# Interface mutations in an antibody Fv against an HTH arsR-type domain-containing protein

The target was an HTH arsR-type domain-containing protein from Rhodobacterales.

Target sequence: MERSKVLASLSALANEDRLDLVRLLVPRGSEGMAAGDIGRALGLSASRLSFHLSVLEQAGLVTSRRVSRNVIYATDLAGIGGAISYLLADCCMDHPEVLACCGASARHALHLVAEGDRSPRLADPGFTDRSVTGRDVTGPES

Starting Fv, with heavy (H:) and light (L:) chains each numbered sequentially: VH: QVQLVQSGAEVKKPGASVKVSCKASGYNFKAYLMHWVRQAPGQGLEWMGYIIPVLDTTKYNEKFKGKATMTSDTSASTAYMELSSLRSDDTAVYYCARDDSTGLYMAYWGQGTTVTVSS VL: DIVMTQSPSTLSASVGDRVTITCKASQSVDYDLAWYQQKPGKAPKLLISDADSLESGVPSRFSGSGSGTEFTLTISSLQPDDFATYFCQQTRELPSTFGQGTKLEIK

This is the structural model for those sequences.
């Protein structure tokens, strides 16, 4: 992912309303939500909503599609994932102390990425143990 | 299949409280708003408010602030509405409803819970 | 609050009739209007969203029209299954509000 796009993504997420907007949309996946309904749900005026959606769309964090009279917005999970991947791998070099701040499920997924596993597997909210058969690496070396 | 299954009918005395449940299945509970709608006997529909489970926030129709409390348990995929200090004019059928994907239109409804308040 | 006023309050009609129900808003709701059907003892059923978009599984004899402050629900050829109460709803502003309902009775 290009550095300029990552910077735009991080800047776009550094706002309380835009963060709530992304959190509202993520569980809906590609189905998304109509712009007017987003505004009503979050208590945002039409002008403030339009500004925030524009910032998120320009940053590659949401996409839009027209359905009849409605504009439907959905998160771009690749955009969000790219920004997170850049922070961990490219910016922070997968530093163990940075990874240690993550939750159990997120740390497990990040460990798989850090070891060169480029699987498109996404962290499951309830996922705390992968089916990697419980093998524990207990060797003395690192 | 989206399903909303509500708790059974309740008969209460004035001054009591009641908590109506709405168990959701067939979709990601966090992904959508849960609305509550009231219908008094022989009357029309009245929007009471909604909860946004992913944000753990609510919006109330001003008329029902202080009367209704809406909560959810995302681990149980269940929404709740509690009515306090019940009066006889709180006698109604209470519906939960999920919005559709393109608007705040209530595409999926629970079967309704009749709350009867009598002395 | 936006007041939604339906007319008529009660409508008697025969099978095969064309019926029209009107919903008026106290201020513009653009296209943010829905129609619901409710049978006795049952939850409402969404028929039409966005003023004129027919919901999946709803018979094509139902249609909606209008924008702004004036909307209509039309049933082109009334069937026995259509005797019910009909409600309009605006979703333009919170609180979302319903019309008082129109009871469609068999003549």
């Amino acid at each position: 992912m290009e550095r300029s796009k990552v910077l735009a993504s991080l800047s776009a997420l550094a706002n309380e309303d835009r963060l709530d907007l992304v959190r509202l949309l993520v569980p809906r996946g590609s189905e998304g939500m109509a712009a007017g309904d987003i505004g009503r749900a979050l208590g945002l005026s039409a002008s403030r909503l339009s500004f925030h959606l524009s910032v998120l769309e320009q940053a590659g964090l949401v996409t839009s599609r027209r359905v009849s009279r409605n504009v439907i917005y959905a998160t771009d999970l690749a955009g969000i994932g790219g920004a997170i991947s850049y922070l961990l791998a490219d910016c922070c070099m997968d530093h163990p102390e940075v990874l240690a701040c993550c939750g159990a499920s997120a740390r497990h997924a990040l460990h798989l990425v850090a070891e060169g596993d480029r699987s498109p597997r996404l962290a499951d909210p309830g996922f705390t143990d992968r089916s990697v058969t419980g093998r524990d690496v207990t060797g003395p070396e690192s | 299949q989206v399903q909303l299954v509500q708790s059974g009918a309740e008969v209460k005395k004035p001054g009591a409280s009641v908590k109506v449940s709405c168990k959701a299945s067939g979709y990601n509970f966090k992904a959508y708003l849960m609305h509550w709608v009231r219908q008094a006997p022989g009357q029309g529909l009245e929007w009471m408010g909604y909860i946004i489970p992913v944000l753990d926030t609510t919006k109330y129709n001003e008329k029902f602030k202080g009367k209704a409390t809406m909560t959810s348990d995302t681990s149980a995929s269940t929404a709740y509405m509690e009515l306090s200090s019940l009066r006889s004019d709180d006698t109604a059928v209470y519906y939960c409803a999920r919005d559709d994907s393109t608007g705040l239109y209530m595409a999926y409804w629970g079967q309704g819970t009749t709350v009867t308040v009598s002395s | 609050d936006i007041v939604m006023t339906q007319s008529p309050s009660t409508l008697s009609a025969s099978v095969g009739d064309r019926v029209t129900i009107t919903c008026k808003a106290s201020q513009s709701v653009d296209y943010d209007l829905a129609w619901y059907q409710q049978k006795p003892g049952k939850a409402p059923k969404l028929l039409i969203s966005d003023a004129d978009s027919l919901e999946s599984g709803v018979p094509s004899r139902f249609s909606g029209s209008g924008s702004g402050t004036e909307f209509t629900l039309t049933i082109s050829s009334l069937q026995p299954d259509d005797f019910a109460t009909y409600f309009c709803q605006q979703t333009r502003e919170l609180p979302s509000t319903f019309g008082q309902g129109t009871k469609l009775e068999i003549k």

All structures and outcomes below came from computational predictions of the interface, not from measurements.

## 1. Mutant at L:31

The mutation was Y to Q at position L:31 in CDR-L1, where the tyrosine packed against target R69. Following this change, predicted binding was sharply reduced, and the starting design remained the reference. The mutant could not be placed reliably on the target. An aromatic ring probably offered the arginine a broad surface that glutamine could not replace.

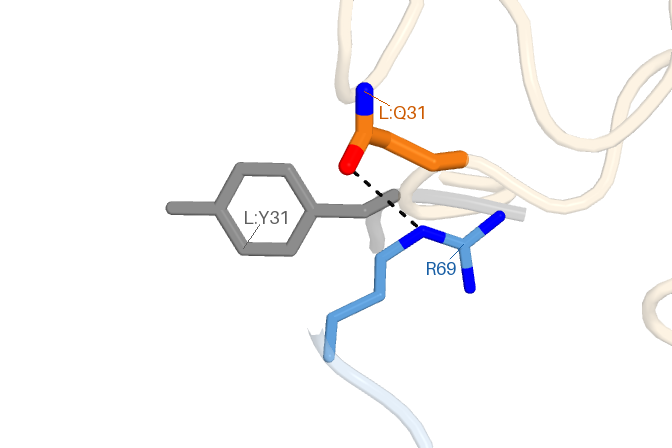
Y to Q at position L:31 beside target R69, with the old side chain gray, the new one orange and the target blue. In every panel, a dashed line is a polar contact in that particular model; the text goes by what most predictions agree on, which may be fewer bonds.

## 2. Mutant at H:101

S to P at position H:101 replaced a CDR-H3 serine that hydrogen-bonded to target R28 through its backbone, and both bonded to and packed against target E31. The prediction was that binding went up, and the mutant became the reference. Proline kept only the packing on E31. In a shifted pose, H:L55 reached target D20, while H:V54 left target L24 and H:T102 left target I72. Proline may have stiffened the loop in a useful shape.

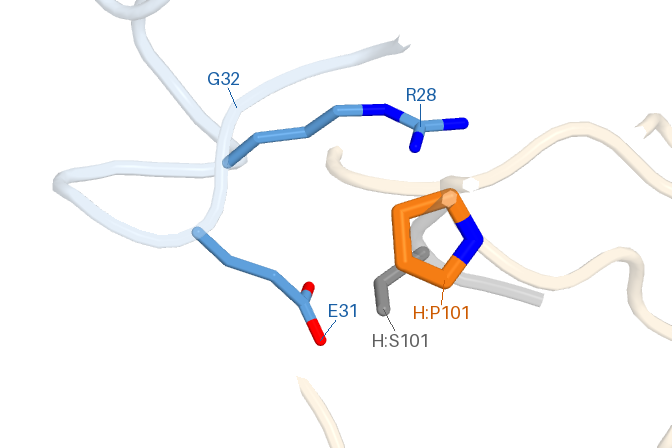
S to P at position H:101, with target R28, E31 and G32.

## 3. Mutant at H:102 and H:103

T to V at position H:102 was paired with G to H at position H:103, both in CDR-H3. The threonine only grazed target A34, D37 and N70, and the glycine backbone hydrogen-bonded to D37. The effect on computed binding was positive, and both mutations were carried forward. As the pose shifted, valine packed against target I72 and formed a backbone-to-backbone hydrogen bond with A34, while histidine bonded to D37 and rested against N70. The loop probably fitted more closely, but neither mutation could be credited alone.

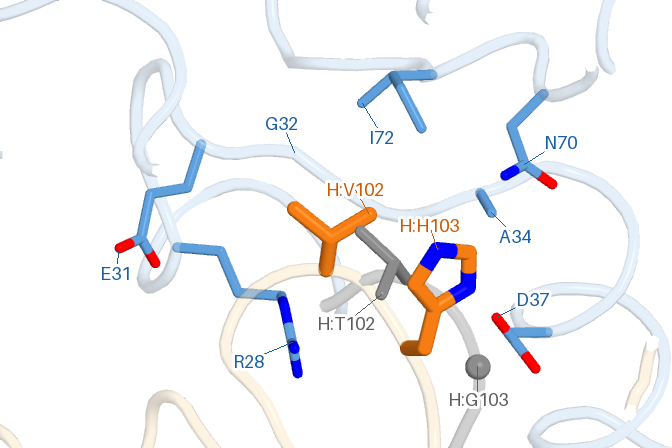
T to V at position H:102 and G to H at position H:103 near target A34, D37, N70 and I72, with the old binder laid onto the new pose.

## 4. Mutant at H:52 and H:103

I to L at position H:52 in CDR-H2 accompanied H to S at position H:103. The isoleucine packed against target A41, and the histidine engaged target D37 and N70. Modelled with the target, this mutant seemed a much weaker binder and was dropped. No dependable pose emerged. Altered branching beside A41, loss of the histidine contacts, or both could have been responsible.

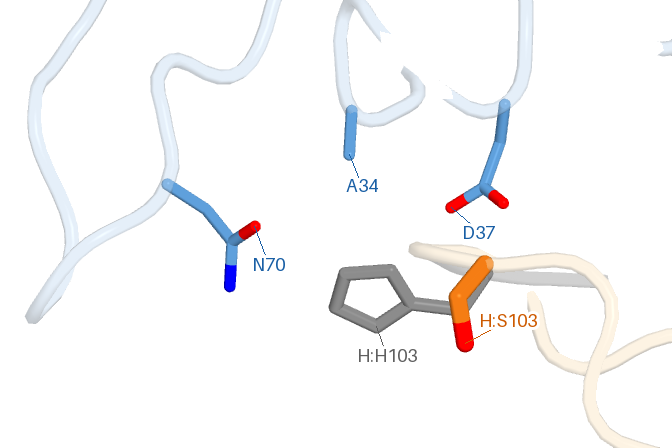
H to S at position H:103, laid onto the earlier pose, with target A34, D37 and N70.

## 5. Mutant at H:31 and L:52

This mutant combined A to V at position H:31 (CDR-H1) with D to L at position L:52 (CDR-L2). The alanine lay against target P27 and R28, its backbone bonded to R28, and the aspartate formed a salt bridge with target R69. In the prediction, the mutant performed far worse than the reference and was discarded. Its placement was uncertain, leaving added bulk and lost charge pairing as plausible causes that could not be separated.

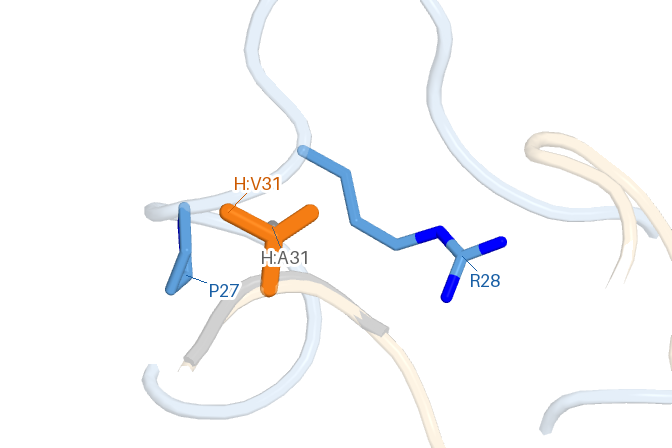
A to V at position H:31, laid onto the earlier pose, with target P27 and R28.

## 6. Mutant at H:31

A to Y at position H:31 changed only the alanine that contacted target P27 and R28. Following this mutation, modelled binding was greatly reduced, so alanine stayed. Tyrosine kept P27 but lost both the packing and the backbone bond with R28. The pose moved, bringing H:V102 onto target M33 while breaking the H:Y32 bond to target E31 and the H:V54 packing on target R23. The site appeared too tight for a large ring.

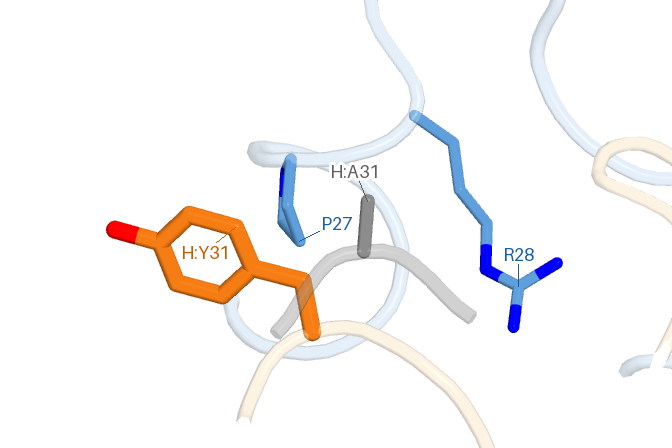
A to Y at position H:31, with target P27 and R28.

## 7. Mutant at H:104

L to H at position H:104 replaced a CDR-H3 leucine resting against target D37. The computed call was flat binding, and leucine was retained. Histidine also packed against D37. In the shifted pose, H:V54 regained target L24, while H:V102 lost its bond to target A34 and H:H103 lost its bond to D37 and its packing on target N70. The contacts did not explain why these losses cost so little.

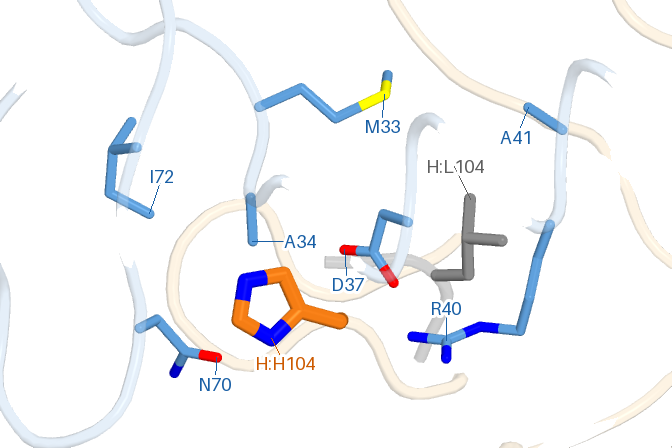
L to H at position H:104, with target M33, A34, D37 and R40 among the residues drawn.

## 8. Mutant at H:50

Y to F at position H:50 removed the hydroxyl of a CDR-H2 tyrosine that hydrogen-bonded to the backbone of target R40. The predicted effect on binding was positive, making this the new reference. The pose adjusted, and phenylalanine packed against target A41. A nonpolar contact with this helix may have been worth more than a hydrogen bond that required stripping water from the hydroxyl.

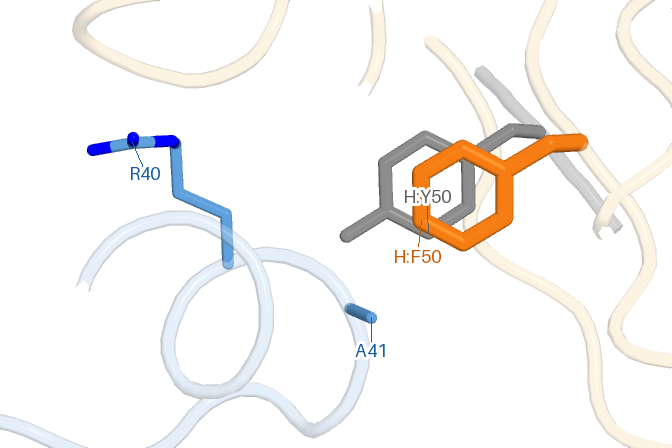
Y to F at position H:50, with target R40 and A41.

## 9. Mutant at H:27

Y to F at position H:27 altered a CDR-H1 residue that only brushed target E141. In the modelled complex, the mutant seemed no different as a binder and was not kept. Phenylalanine skimmed target P140, suggesting a peripheral position. Elsewhere, L:D32 gained a salt bridge with target R40, and H:P101 stopped packing against target E31.

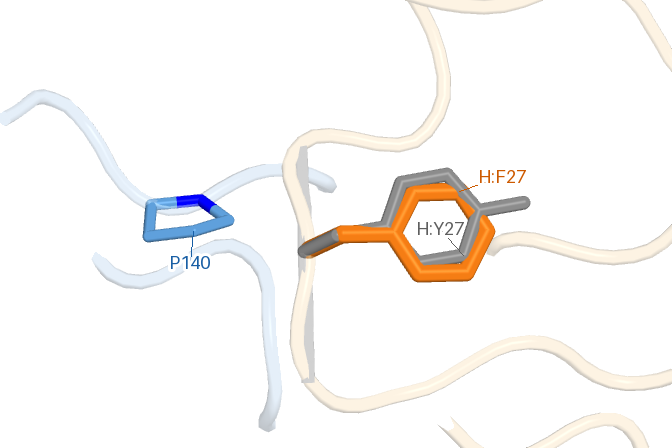
Y to F at position H:27 near target P140, with the old binder laid onto the new pose.

## 10. Mutant at H:26

G to N at position H:26 added a side chain where CDR-H1 made marginal contact with target E141. The mutant was predicted to perform on par with the reference, which was unchanged. Asparagine found no consistent partner, probably because it lay outside the main interface.

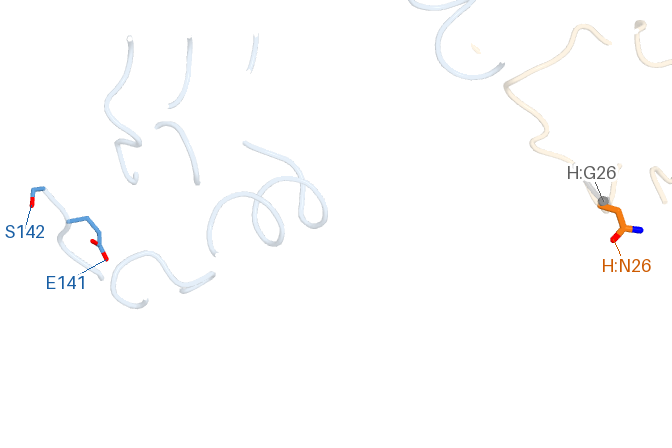
G to N at position H:26, with target E141 and S142.

## 11. Mutant at H:55

L to N at position H:55 replaced a CDR-H2 leucine packed against target D20 and R23. Following this mutation, expected binding was much reduced, and leucine stayed. Asparagine hardly reached either residue, although H:I52 gained packing on target L24. Despite their charges, D20 and R23 apparently favored a hydrophobic partner lying along the carbon portions of their side chains.

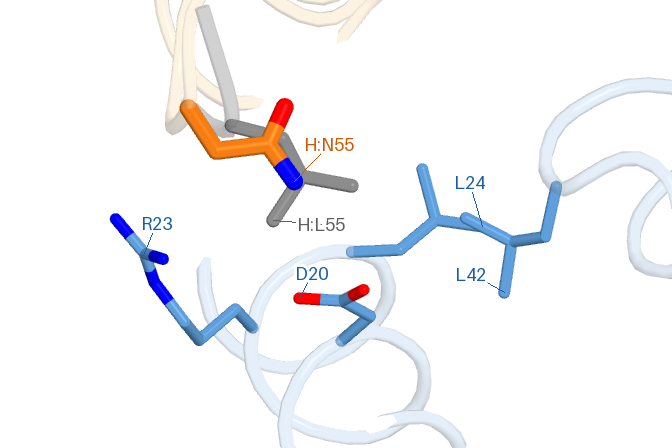
L to N at position H:55, with target D20, R23, L24 and L42.

## 12. Mutant at L:92

R to E at position L:92 reversed a charge in CDR-L3. The arginine bonded to target R40 through its backbone while placing a like charge nearby. Predicted binding stayed flat, and the mutation was not adopted. Glutamate kept the backbone bond and added a salt bridge with R40. Screening by water may have made the charge unimportant.

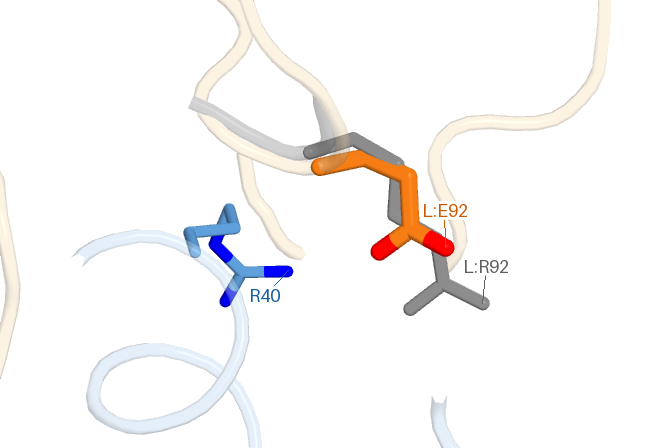
R to E at position L:92, with target R40.

## 13. Mutant at H:103

H to S at position H:103, now made alone, removed a histidine that bonded to and packed against target D37 and N70. The effect on computed binding was neutral, and histidine remained. Serine scarcely met D37, and H:V102 lost its bond to target A34, while L:D32 paired with target R40. Histidine thus seemed dispensable. This pointed to H:52 for the loss in mutant 4, although the reference had since changed.

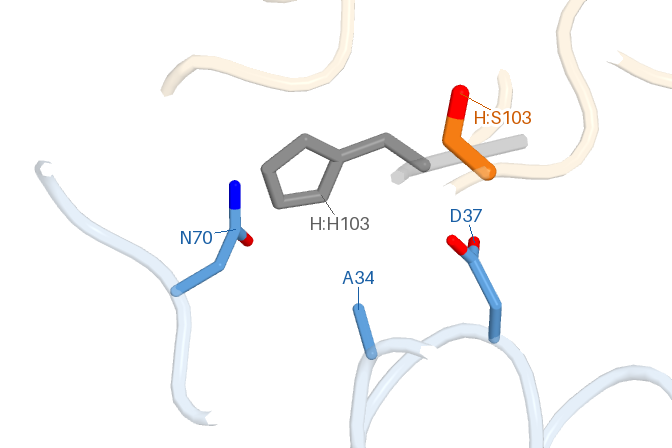
H to S at position H:103, with target A34, D37 and N70.

## 14. Mutant at H:32

Y to K at position H:32 replaced a CDR-H1 tyrosine that packed against target R28 and E31 and hydrogen-bonded to E31. Modelled in complex, the mutant seemed a stronger binder and became the reference. Lysine formed a salt bridge with E31, which probably outweighed its proximity to positively charged R28. H:V102 also gained packing on E31. L:D32 paired with target R40, though that bridge had also appeared in neutral mutants.

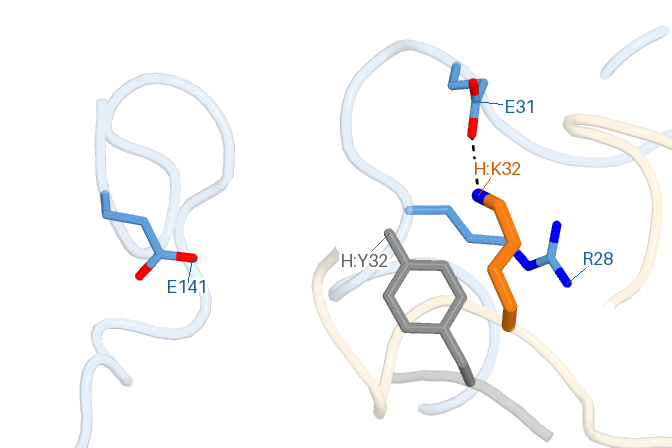
Y to K at position H:32, with target R28, E31 and E141.

## 15. Mutant at L:92

R to Y at position L:92 removed the positive charge from the residue whose backbone bonded to target R40. Against the target, predicted performance matched the reference, so arginine stayed. Tyrosine preserved the backbone bond, as glutamate had, suggesting that the main chain mattered more here than the side chain.

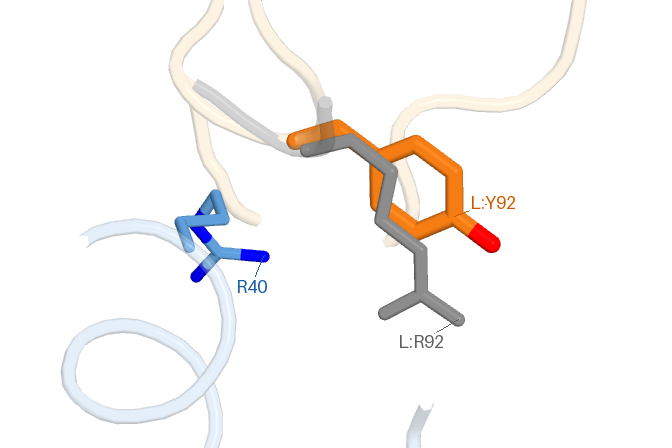
R to Y at position L:92, with target R40.

## 16. Mutant at H:50

F to Y at position H:50 restored the hydroxyl to the ring packed against target A41. Following this reversion, predicted binding was reduced, and phenylalanine was kept. Tyrosine traded the packing for its former bond to the target R40 backbone. Together with mutant 8, this supported a preference for a nonpolar ring.

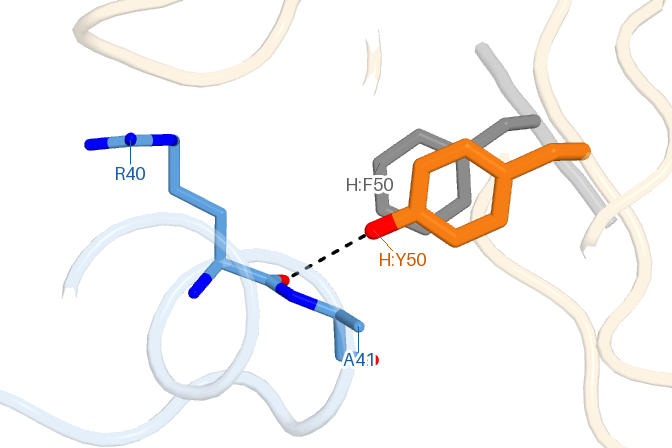
F to Y at position H:50, with target R40 and A41.

## The final design and what the target favored

Mutant 14 was the best design, with predicted binding far better than at the start. It carried Y to K at position H:32, Y to F at position H:50, S to P at position H:101, T to V at position H:102 and G to H at position H:103.

Final sequence: VH: QVQLVQSGAEVKKPGASVKVSCKASGYNFKAKLMHWVRQAPGQGLEWMGFIIPVLDTTKYNEKFKGKATMTSDTSASTAYMELSSLRSDDTAVYYCARDDPVHLYMAYWGQGTTVTVSS VL: DIVMTQSPSTLSASVGDRVTITCKASQSVDYDLAWYQQKPGKAPKLLISDADSLESGVPSRFSGSGSGTEFTLTISSLQPDDFATYFCQQTRELPSTFGQGTKLEIK

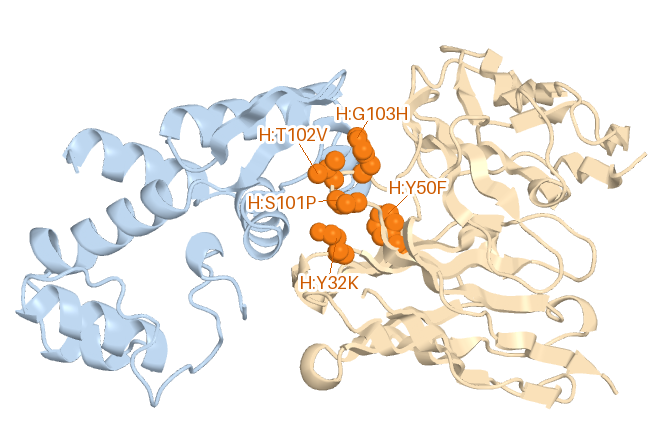
The final complex, with the target pale blue, the binder pale orange and side chains that differ from the start as orange spheres.

The predictions favored nonpolar side chains against the target helices: H:F50 and H:I52 on A41, and H:L55 on D20 and R23. They favored a small residue at H:31 beside target P27 and R28, and lysine at H:32 opposite target E31. In CDR-H3, H:P101 and the H:V102 and H:H103 pair were preferred, though serine was tolerated at H:103 and histidine at H:104. Target R69 appeared to need the aromatic L:Y31. Acidic H:D99, L:D32 and L:D52 paired with target R28, R40 and R69, respectively, but none was tested alone.

The predictions disfavored a bulky ring at H:31, a hydroxyl on the H:50 ring, and polar amides at H:55 or L:31. Leucine at H:52 was suspect on indirect evidence. The mutations tried at peripheral H:26 and H:27, and at backbone-bonded L:92, offered no predicted gain.